# Reading a binding site on an adenylate-forming enzyme, one antibody edit at a time

The target, a class I adenylate-forming enzyme family protein from Actinomycetes (possibly just one domain of it): TKDADGYYTIVDRKKDLIIRGGYNVYPREVEEILYQHPAVAEAAVIGIQHAELGEEVGAAVALKPGAEVDPEELKNFVRDRLAAYKYPRSVWLVDALPKGPTGKILRRKVERSE

The starting design, an antibody Fv with a heavy and a light chain: VH: EVQLQESGPSLVKPSQTLSLTCSVTGDSVTSYLWSWIRKFPGNKLEYMGYIAIDGDTYYHPSLKSRISITRDTSKNQYYLQLNSVTTEDTATYYCARTTGTYWGQGTSVTVSS VL: DIVLTQSPATLSVTPGDSVSLSCRASQSSDGPRHWYQQKSHESPRLLIKYLSTLASGIPSRFSGSGSGTDFTLSINSVETEDFGMYFCQQSDDYEITFGGGTKLEIK

The two are predicted to dock like this:
Amino acid sequence: TKDADGYYTIVDRKKDLIIRGGYNVYPREVEEILYQHPAVAEAAVIGIQHAELGEEVGAAVALKPGAEVDPEELKNFVRDRLAAYKYPRSVWLVDALPKGPTGKILRRKVERSE
Amino acid sequence: EVQLQESGPSLVKPSQTLSLTCSVTGDSVTSYLWSWIRKFPGNKLEYMGYIAIDGDTYYHPSLKSRISITRDTSKNQYYLQLNSVTTEDTATYYCARTTGTYWGQGTSVTVSS
Amino acid sequence: DIVLTQSPATLSVTPGDSVSLSCRASQSSDGPRHWYQQKSHESPRLLIKYLSTLASGIPSRFSGSGSGTDFTLSINSVETEDFGMYFCQQSDDYEITFGGGTKLEIK
Repeated sequence: TKDADGYYTIVDRKKDLIIRGGYNVYPREVEEILYQHPAVAEAAVIGIQHAELGEEVGAAVALKPGAEVDPEELKNFVRDRLAAYKYPRSVWLVDALPKGPTGKILRRKVERSE
Repeated sequence: EVQLQESGPSLVKPSQTLSLTCSVTGDSVTSYLWSWIRKFPGNKLEYMGYIAIDGDTYYHPSLKSRISITRDTSKNQYYLQLNSVTTEDTATYYCARTTGTYWGQGTSVTVSS
Repeated sequence: DIVLTQSPATLSVTPGDSVSLSCRASQSSDGPRHWYQQKSHESPRLLIKYLSTLASGIPSRFSGSGSGTDFTLSINSVETEDFGMYFCQQSDDYEITFGGGTKLEIK
């Protein structure tokens, strides 16, 4: 739908941007890099409260069945491709990411796992 | 399989602009972050800067006012431009994938009148 | 600016010795720590990435370790092809720097 589609974009905006120490980090850009990793099935990049930076970049990642990867490898995968302030400082593995009725990942329901 | 090759002048006069090309084969300049690094006489390495896959750049603070790193994805090349050179810019210049996974052979540049 | 201080500046050893090369950062950072080797007339090559992971094709006699501001490259039973320069590297959000190097030479 024409007008509803525009409103969908506006409604999702508060989770479309992480401000890390004054730098903009777009979760989608980081997620798209993570999806290029062969072990990754799903990823959700979120802002984590941070005393000095305001927000820090974190990522919850579900792996493909049978895949094994150290979360540090996923950090480094992004670090090798994007500017240094964009890669997630925390990556944690999850069985599945929270999803809405349409099957889309709901970043706002993703919880940090130390 | 991944290979990087620097090309450009070996002699540049003070106050001119040094321009170098890194030609990449075996990988794409849009798949990784790509660096310029130099080694001074006396074996000191300096990290000059990078270009990330989205086009973001980082430049060493001491060079920021006179360095530019760009790329041409159709040629699979990326470039260093260093303005207003002095004799202190005499060095061997390397291109590198990421911060040093693969290195080019290096190109020696002398800045001299 | 983060300064990396490598020590010793020169290390003279006999093949077969086991050695450790030190790199100390002037400030803590959470970014990667890498080690490079450069032999005469060659380009640097990556030895250790991300503090302790061997780069592809690097012999297991090389290892890396460290925490905080201090990190170490160890060579167990130095071989004649190991002589040359060794550089540490760090990156943080906004700086990438190299140490001044350690020359490993035959005693």

Enzymes of this family use ATP to activate carboxylic acids. The antibody sits on a patch built from helix residues (Glu29, Ile33, Asn76, Arg79, Asp80, Arg81, Ala84, Tyr85, Lys86), strand residues (Arg20, Tyr23) and loop residues (Leu82, Ala83, Arg89). It is a mixed surface: several positive charges, some acids, and small greasy spots between them.

The heavy chain covers the middle. Its first loop, CDR-H1, lies along Asp80 and Arg81, while its second, CDR-H2, runs over Ile33, Leu82, Ala83 and Lys86. The light chain reaches Arg79 and Asn76 on one side and Arg20, Tyr23, Tyr85 and Arg89 on the other.

Structures and binding effects alike are a prediction model's reasonable guesses, not measurements. Residues are numbered sequentially along each chain. Each design edits the parent sequence, meaning the best one so far, and replaces it only if predicted to bind better.

## Heavy Ile53Arg

Thinking about heavy Ile53Arg for the binder: worth it? Probably not; binding is predicted to fall steeply, and the parent sequence stays. Ile53, in CDR-H2, packs against the target's Ile33, Arg81 and Leu82, and its backbone hydrogen-bonds with the backbone of Arg81. With arginine, the model can't settle on how the antibody docks, so no new contacts can be read. A likely reason is charge: a positive side chain suits neither the greasy neighbors nor the target's own Arg81.

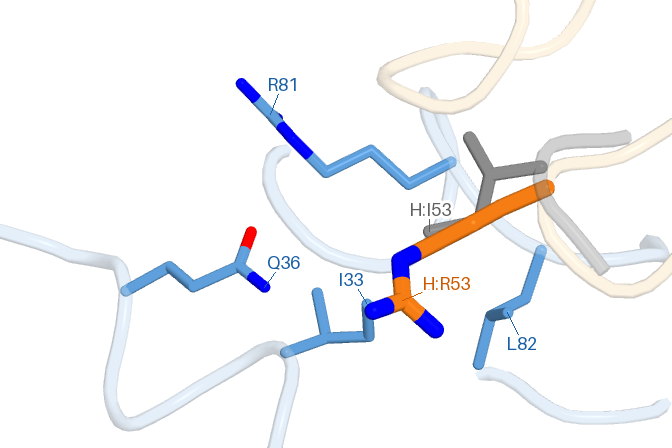
Heavy Ile53Arg near the target's Ile33, Gln36, Arg81 and Leu82, with the old side chain in gray, the new one in orange and the target in blue. Dashes in these pictures mark polar contacts in a single prediction; the text goes by what most predictions agree on, which may be fewer bonds.

## Heavy Tyr50Trp / light Asp93Ser / light Tyr94Met

Is heavy Tyr50Trp, joined by light Asp93Ser and Tyr94Met, likely to make the binder stickier? No, it is predicted to be much less sticky, and none of the three is kept. In the parent, heavy Tyr50 packs on Ala83 and its side chain hydrogen-bonds to the backbone of Ala84. In light CDR-L3, Asp93 forms salt bridges with Arg20 and Arg89, and Tyr94 packs on Tyr23 and Tyr85. The variant's docking is too uncertain to read. Losing the negative charge that faces two arginines may well hurt, but the edits came together and the blame can't be divided.

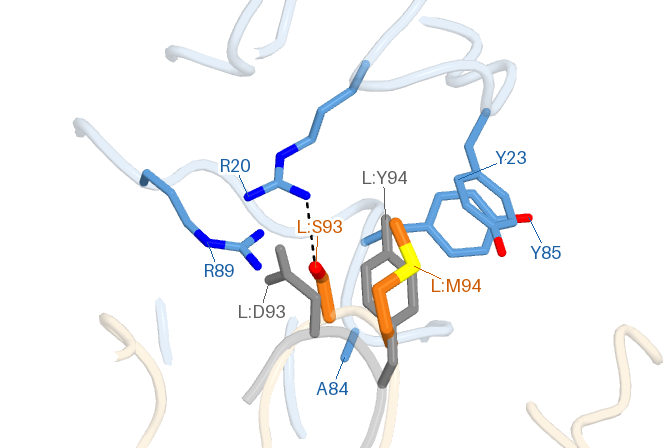
Light Asp93Ser and Tyr94Met near the target's Arg20, Tyr23, Ala84, Tyr85 and Arg89.

## Heavy Ala52Gln / light Pro32Tyr / light Tyr94Phe

If the variant with heavy Ala52Gln, light Pro32Tyr and light Tyr94Phe were made, would it lose grip on the target? Yes, its grip is predicted to loosen badly, so the parent sequence is unchanged. Heavy Ala52 is a small CDR-H2 residue resting on Leu82, light Pro32 in CDR-L1 packs on Arg79, and light Tyr94 packs on Tyr23 and Tyr85. Again the model finds no dependable placement for the variant. Two of the edits add bulk where the parent is compact, which may be the trouble, though this design can't show which edit matters.

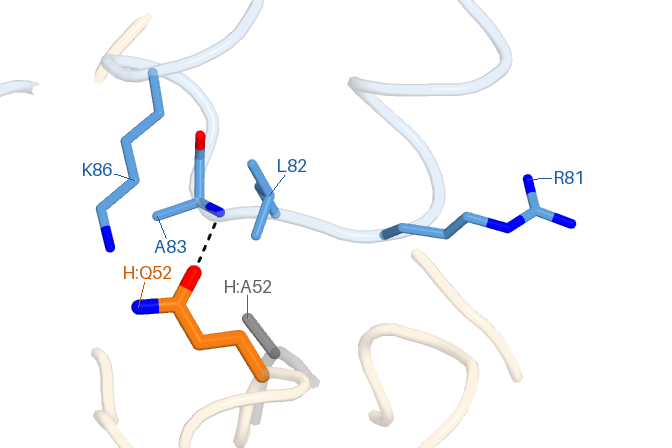
Heavy Ala52Gln near the target's Arg81, Leu82, Ala83 and Lys86.

## Heavy Tyr50Trp / Ile53Thr / Asp56Phe

Is heavy Tyr50Trp/Ile53Thr/Asp56Phe a gain-of-affinity combination? No, it is predicted to reduce affinity by a wide margin, and it is dropped. All three positions are in CDR-H2. Tyr50 touches Ala83 and Ala84, Ile53 covers Ile33, Arg81 and Leu82, and Asp56 packs on Ala83, hydrogen-bonds to Tyr85 and forms a salt bridge with Lys86. The variant's contacts can't be read with confidence. Phenylalanine can't replace the charge that pairs with Lys86, which plausibly contributes, but the separate effects remain tangled.

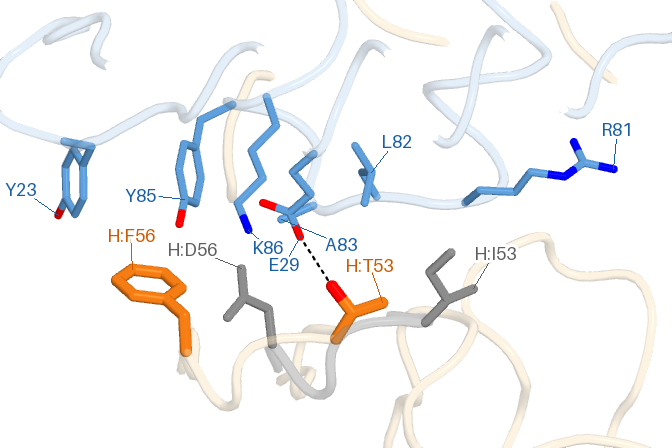
Heavy Ile53Thr and Asp56Phe near the target's Tyr23, Glu29, Arg81, Leu82, Ala83, Tyr85 and Lys86.

## Heavy Tyr58Ile

What about heavy Tyr58Ile: worth it? Probably, yes. A plain gain in binding is predicted, and Ile58 is carried forward. Tyr58, near the end of CDR-H2, makes no steady contact with the target. Ile58 packs on Ala83 and Tyr85. The likely reason is that a compact, greasy side chain suits this small nonpolar spot beside an aromatic ring. Nearby contacts shift too: heavy Leu33 now packs on Asp80 rather than Arg81, and contact with Leu82 passes from heavy Ile53 to heavy Asp54.

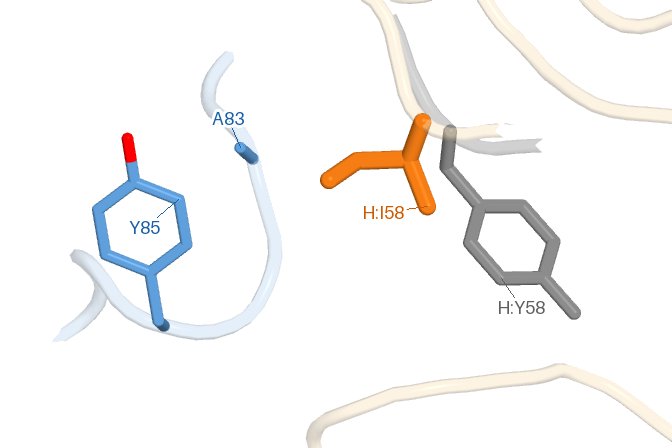
Heavy Tyr58Ile near the target's Ala83 and Tyr85.

## Light Asp92Glu

Is light Asp92Glu likely to make the binder stickier toward the target? No, likely less sticky: the prediction is a plain loss, so Asp92 stays. This CDR-L3 residue only grazes Ala84 in the parent, and the longer glutamate makes no steady contact at all. Elsewhere, heavy Ile53 regains Leu82 as heavy Asp54 loses it. The charge is the same and the lost contact is slight, so the contacts don't really explain the fall.

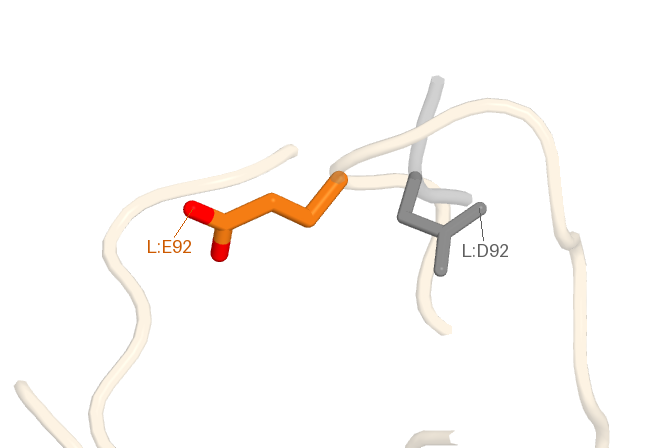
Light Asp92Glu, with no target residue close enough to be drawn.

## Light Tyr94Phe

If light Tyr94Phe were made on its own, would the binder lose its grip? No, its grip is predicted to tighten, a plain improvement, and Phe94 joins the parent sequence. In the current parent, Tyr94 has no steady contact with the target, although it had some in the starting design. Phe94 packs on both Tyr23 and Tyr85. Phenylalanine keeps the aromatic ring and drops the polar hydroxyl, which probably suits a pocket lined by two tyrosines. The same edit was part of an earlier failed trio, so that failure probably came from its companions.

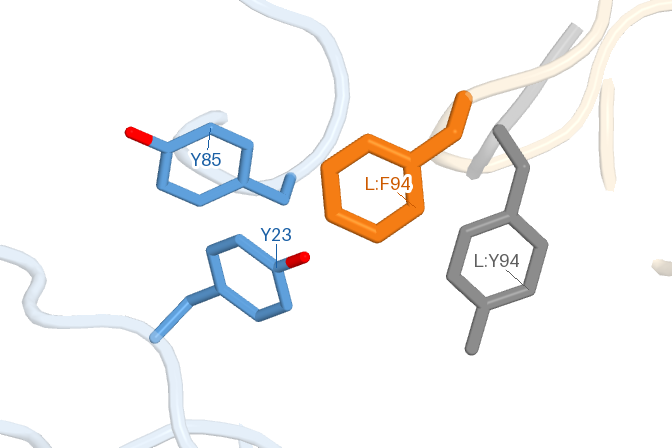
Light Tyr94Phe near the target's Tyr23 and Tyr85.

## Heavy Ser31Asp / heavy Tyr32Asp / light Phe94Met

Is heavy Ser31Asp/Tyr32Asp with light Phe94Met a gain-of-affinity set? No, affinity is predicted to drop sharply, and nothing is kept. In CDR-H1, the backbone of Ser31 hydrogen-bonds to Arg81, while Tyr32 packs on Asp80 and Arg81 and also hydrogen-bonds to Arg81. Light Phe94 packs on Tyr23 and Tyr85. The variant's docking is unreliable, so its contacts are unknown. Asp32 would give up an aromatic ring and bring a negative charge toward Asp80, a plausible cost, but the three edits can't be separated.

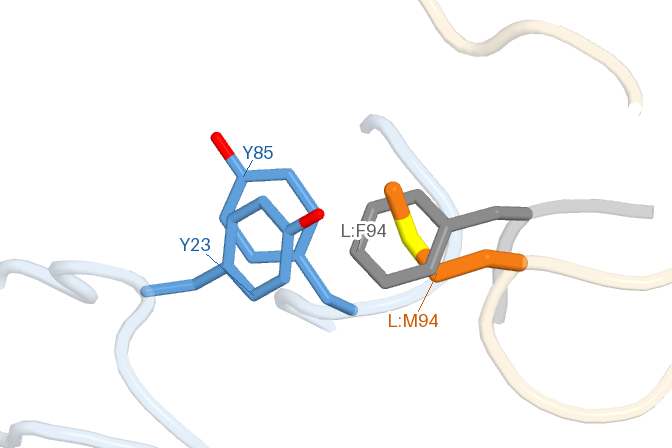
Light Phe94Met near the target's Tyr23 and Tyr85.

## Heavy Ile53Asp

Would heavy Ile53Asp be worth making? Probably not; binding is predicted to fall by a wide margin, and Ile53 remains. In the parent it packs on Ile33 and Arg81, with the backbone pairing to Arg81 intact. The aspartate variant has no trustworthy docked position. Arginine failed here as well, so the sign of the charge seems not to be the issue. More likely, any charged side chain is a poor replacement for a greasy one beside Ile33.

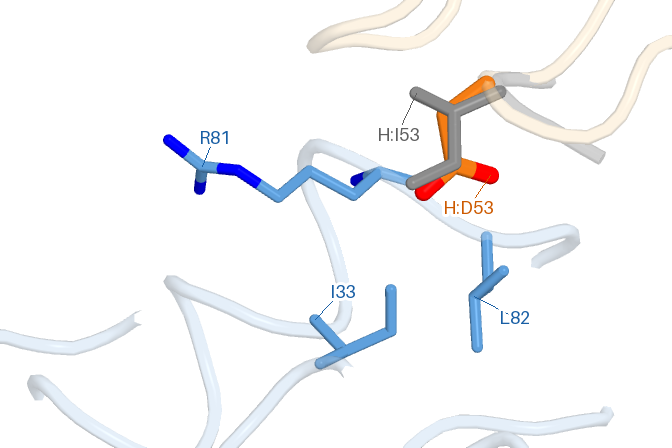
Heavy Ile53Asp, laid onto the earlier design's pose, near the target's Ile33, Arg81 and Leu82.

## Heavy Tyr50Val

Is heavy Tyr50Val likely to make the binder stickier? No, it is predicted to be far less sticky, so Tyr50 stays. Here the contacts are readable. Tyr50 packs on Ala83, and its side chain hydrogen-bonds to the backbone of Ala84; Val50 makes no steady contact. Heavy Leu33 picks up Arg81, which evidently isn't enough. Valine is smaller and has no polar group, so it probably can't replace either interaction.

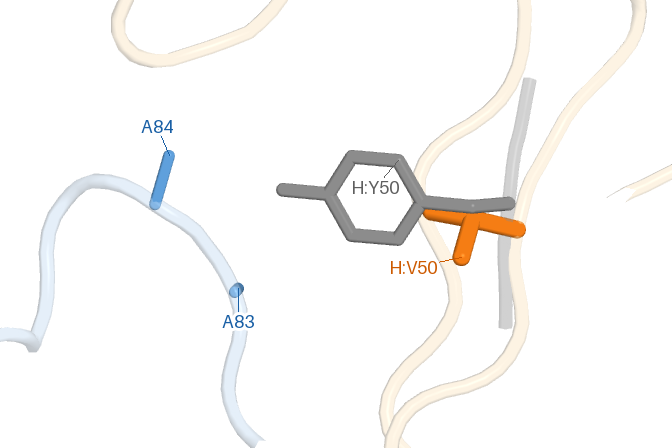
Heavy Tyr50Val near the target's Ala83 and Ala84.

## Heavy Ser31Asp / heavy Asp54Glu / light Tyr50Pro

If heavy Ser31Asp, heavy Asp54Glu and light Tyr50Pro were made together, would the binder lose grip? No, its grip is predicted to stay about the same, and the parent sequence is kept. Asp31 retains the backbone hydrogen bond to Arg81. Glu54 keeps the salt bridge with Lys86 and the contact with Leu82, stops packing on Glu29, and gains a side-chain hydrogen bond to the backbone of Ala83. Light Pro50, in CDR-L2, loses Asn76 and only brushes Arg79. Heavy Ile53 gains Leu82, light Leu51 gains Glu72, and heavy Ile58 loses Ala83. Keeping the acid opposite Lys86 may help explain the level result, though opposing effects could also cancel.

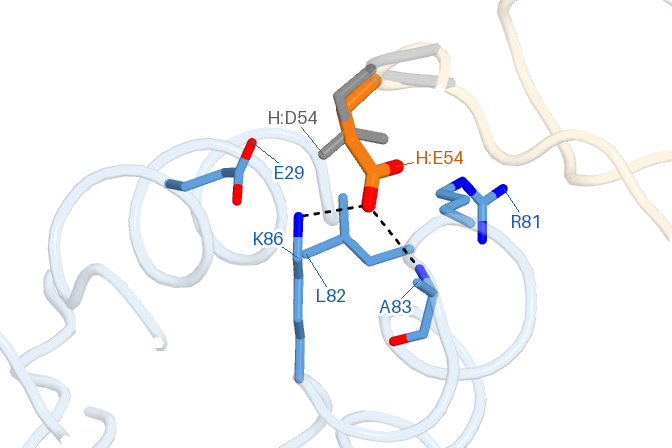
Heavy Asp54Glu near the target's Glu29, Arg81, Leu82, Ala83 and Lys86.

## Heavy Ile53Val / heavy Gly55Leu / light Ile96Val

Is heavy Ile53Val/Gly55Leu with light Ile96Val a gain-of-affinity combination? Yes, affinity is predicted to improve plainly, and all three edits are carried forward. Val53 keeps its backbone pairing and packing with Arg81 but loses Ile33. Heavy residue 55 in CDR-H2 and light residue 96 in CDR-L3 have no steady target contact before or after. Heavy Leu33 now also packs on Arg81. That is little to account for the gain, and no single edit can be given the credit.

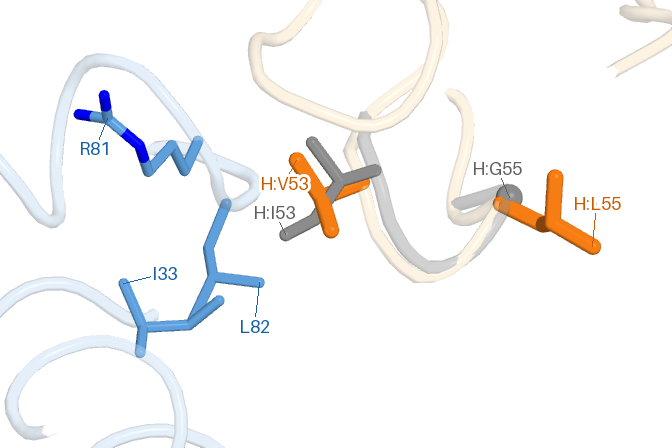
Heavy Ile53Val and Gly55Leu near the target's Ile33, Arg81 and Leu82.

## Light Asp93Val

And light Asp93Val: worth it? Probably not; a plain fall in binding is predicted, and Asp93 stays. In the parent it forms salt bridges with Arg20 and Arg89 and packs on Tyr85. Val93 still packs on Tyr85 but has no charge to offer the two arginines, which is the likely reason for the loss.

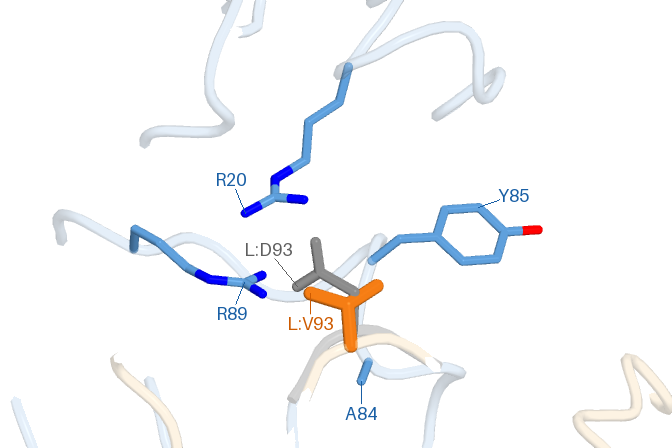
Light Asp93Val near the target's Arg20, Ala84, Tyr85 and Arg89.

## Heavy Val53Ile

Is heavy Val53Ile, a return to the original residue, likely to make the binder stickier? No, stickiness is predicted to stay about the same, so Val53 remains. Isoleucine recovers Ile33 and keeps its contacts with Arg81, while heavy Tyr32 loses its hydrogen bond to Arg81. Those changes may offset each other. The result also hints that valine alone was not behind the earlier three-edit gain.

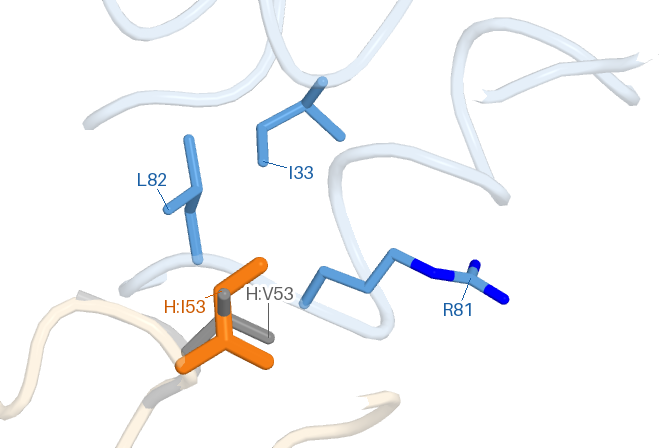
Heavy Val53Ile near the target's Ile33, Arg81 and Leu82.

## Light Pro32Leu

If light Pro32Leu were made, would the binder lose grip on the target? No, its grip is predicted to hold about level, and Pro32 is kept. Proline packs on Arg79, whereas leucine only grazes it. Since weakening this contact costs nothing noticeable, it probably contributes little.

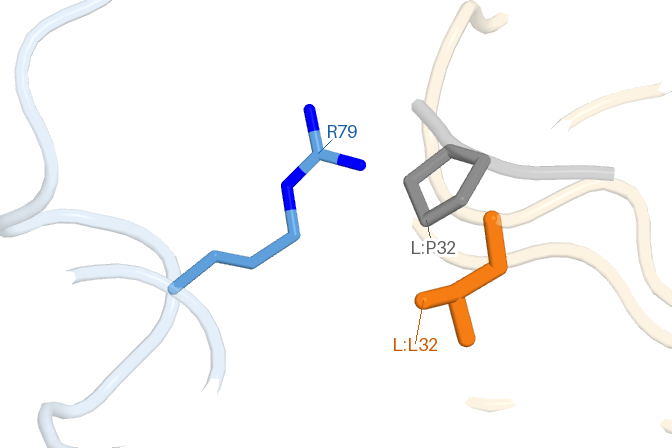
Light Pro32Leu near the target's Arg79.

## Light Tyr50His

Is light Tyr50His a gain-of-affinity substitution? No, affinity is predicted to be about unchanged, and Tyr50 stays. Tyrosine both packs on Asn76 and hydrogen-bonds to it; histidine keeps only the hydrogen bond. Retaining that polar contact may be enough at this edge of the site.

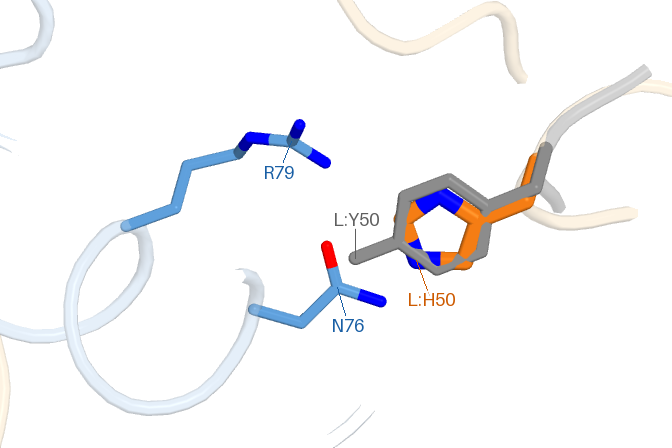
Light Tyr50His near the target's Asn76 and Arg79.

## Heavy Ala52Pro / Val53Ile / Asp54Tyr

How about heavy Ala52Pro/Val53Ile/Asp54Tyr: worth making? Probably not; binding is predicted to fall steeply, and all three are dropped. Pro52 keeps Leu82 and adds Ala83, and Ile53 holds on to Arg81. Tyr54 packs on Glu29, Ile33 and Leu82 and hydrogen-bonds to Glu32, but the salt bridge with Lys86 is gone. Heavy Asp56 also loses its hydrogen bond to Tyr85, while light Tyr50 gains Arg79. Val53Ile was neutral alone, so the fall probably comes from the other two edits, with the lost charge opposite Lys86 a reasonable suspect.

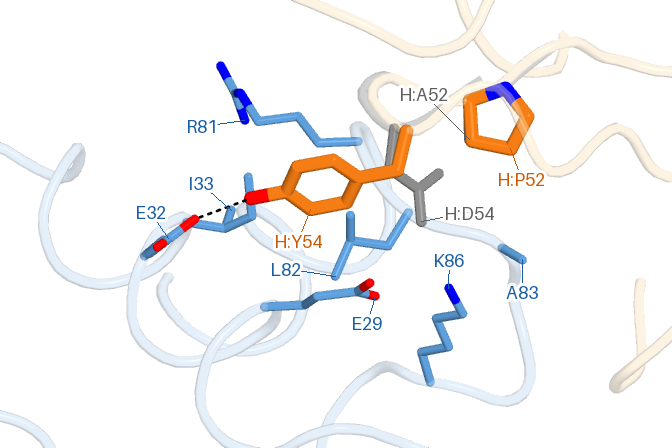
Heavy Asp54Tyr and Ala52Pro near the target's Glu29, Glu32, Ile33, Arg81, Leu82, Ala83 and Lys86.

## Heavy Leu33Ile

Is heavy Leu33Ile likely to make the binder stickier toward the target? No, likely unchanged, so Leu33 stays. This CDR-H1 residue pairs backbone to backbone with Asp80 and packs on Asp80 and Arg81. Isoleucine does all of that and adds Leu82. The two side chains are alike in size and greasiness, which fits the level prediction.

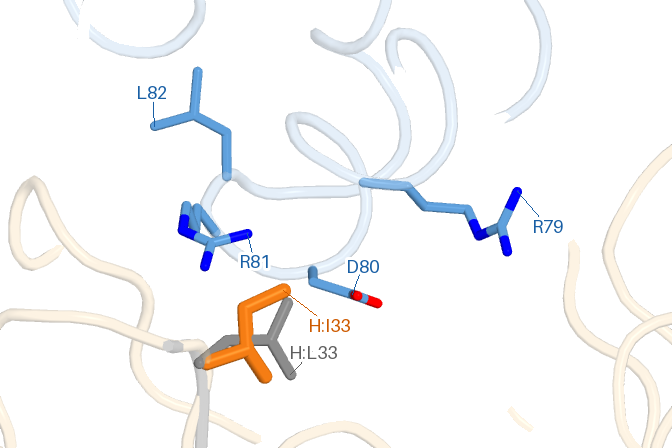
Heavy Leu33Ile near the target's Arg79, Asp80, Arg81 and Leu82.

## The best design, and what this target wants

The best design carries heavy Ile53Val, Gly55Leu and Tyr58Ile with light Tyr94Phe and Ile96Val, and is predicted to bind far better than the starting design: VH: EVQLQESGPSLVKPSQTLSLTCSVTGDSVTSYLWSWIRKFPGNKLEYMGYIAVDLDTIYHPSLKSRISITRDTSKNQYYLQLNSVTTEDTATYYCARTTGTYWGQGTSVTVSS VL: DIVLTQSPATLSVTPGDSVSLSCRASQSSDGPRHWYQQKSHESPRLLIKYLSTLASGIPSRFSGSGSGTDFTLSINSVETEDFGMYFCQQSDDFEVTFGGGTKLEIK

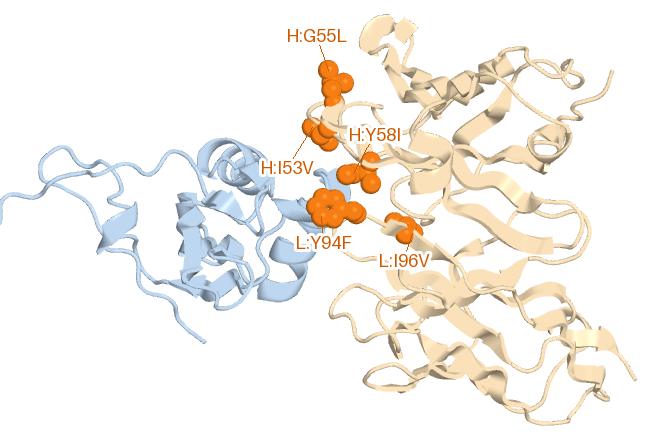
The whole final complex, with the target in pale blue, the binder in pale orange and the side chains that differ from the start as orange spheres.

The predictions favor a heavy chain that keeps Tyr50, whose side chain reaches Ala83 and the backbone of Ala84. Valine there is costly, and tryptophan appeared only in groups that failed. Position 53 wants a modest greasy residue: valine and isoleucine are about equal, while arginine and aspartate are both predicted to be poor. Position 58 favors isoleucine over tyrosine, against Ala83 and Tyr85. Position 33 accepts leucine or isoleucine.

Charge matters around the edges. Light Asp93 should stay acidic to face Arg20 and Arg89. An acid at heavy 54 looks useful opposite Lys86, and Asp56 probably matters for the same reason, though the evidence against replacing either comes only from combined edits.

On the light chain, position 94 favors phenylalanine between Tyr23 and Tyr85; methionine was tried only in failing groups. Positions 32 and 50 are more forgiving, since leucine at 32 and histidine at 50 change little. Light Asp92 is best left alone, even though its contacts don't say why. The gain that came with heavy Leu55 and light Val96 is likewise unexplained, so they are better kept as part of a set than taken as rules.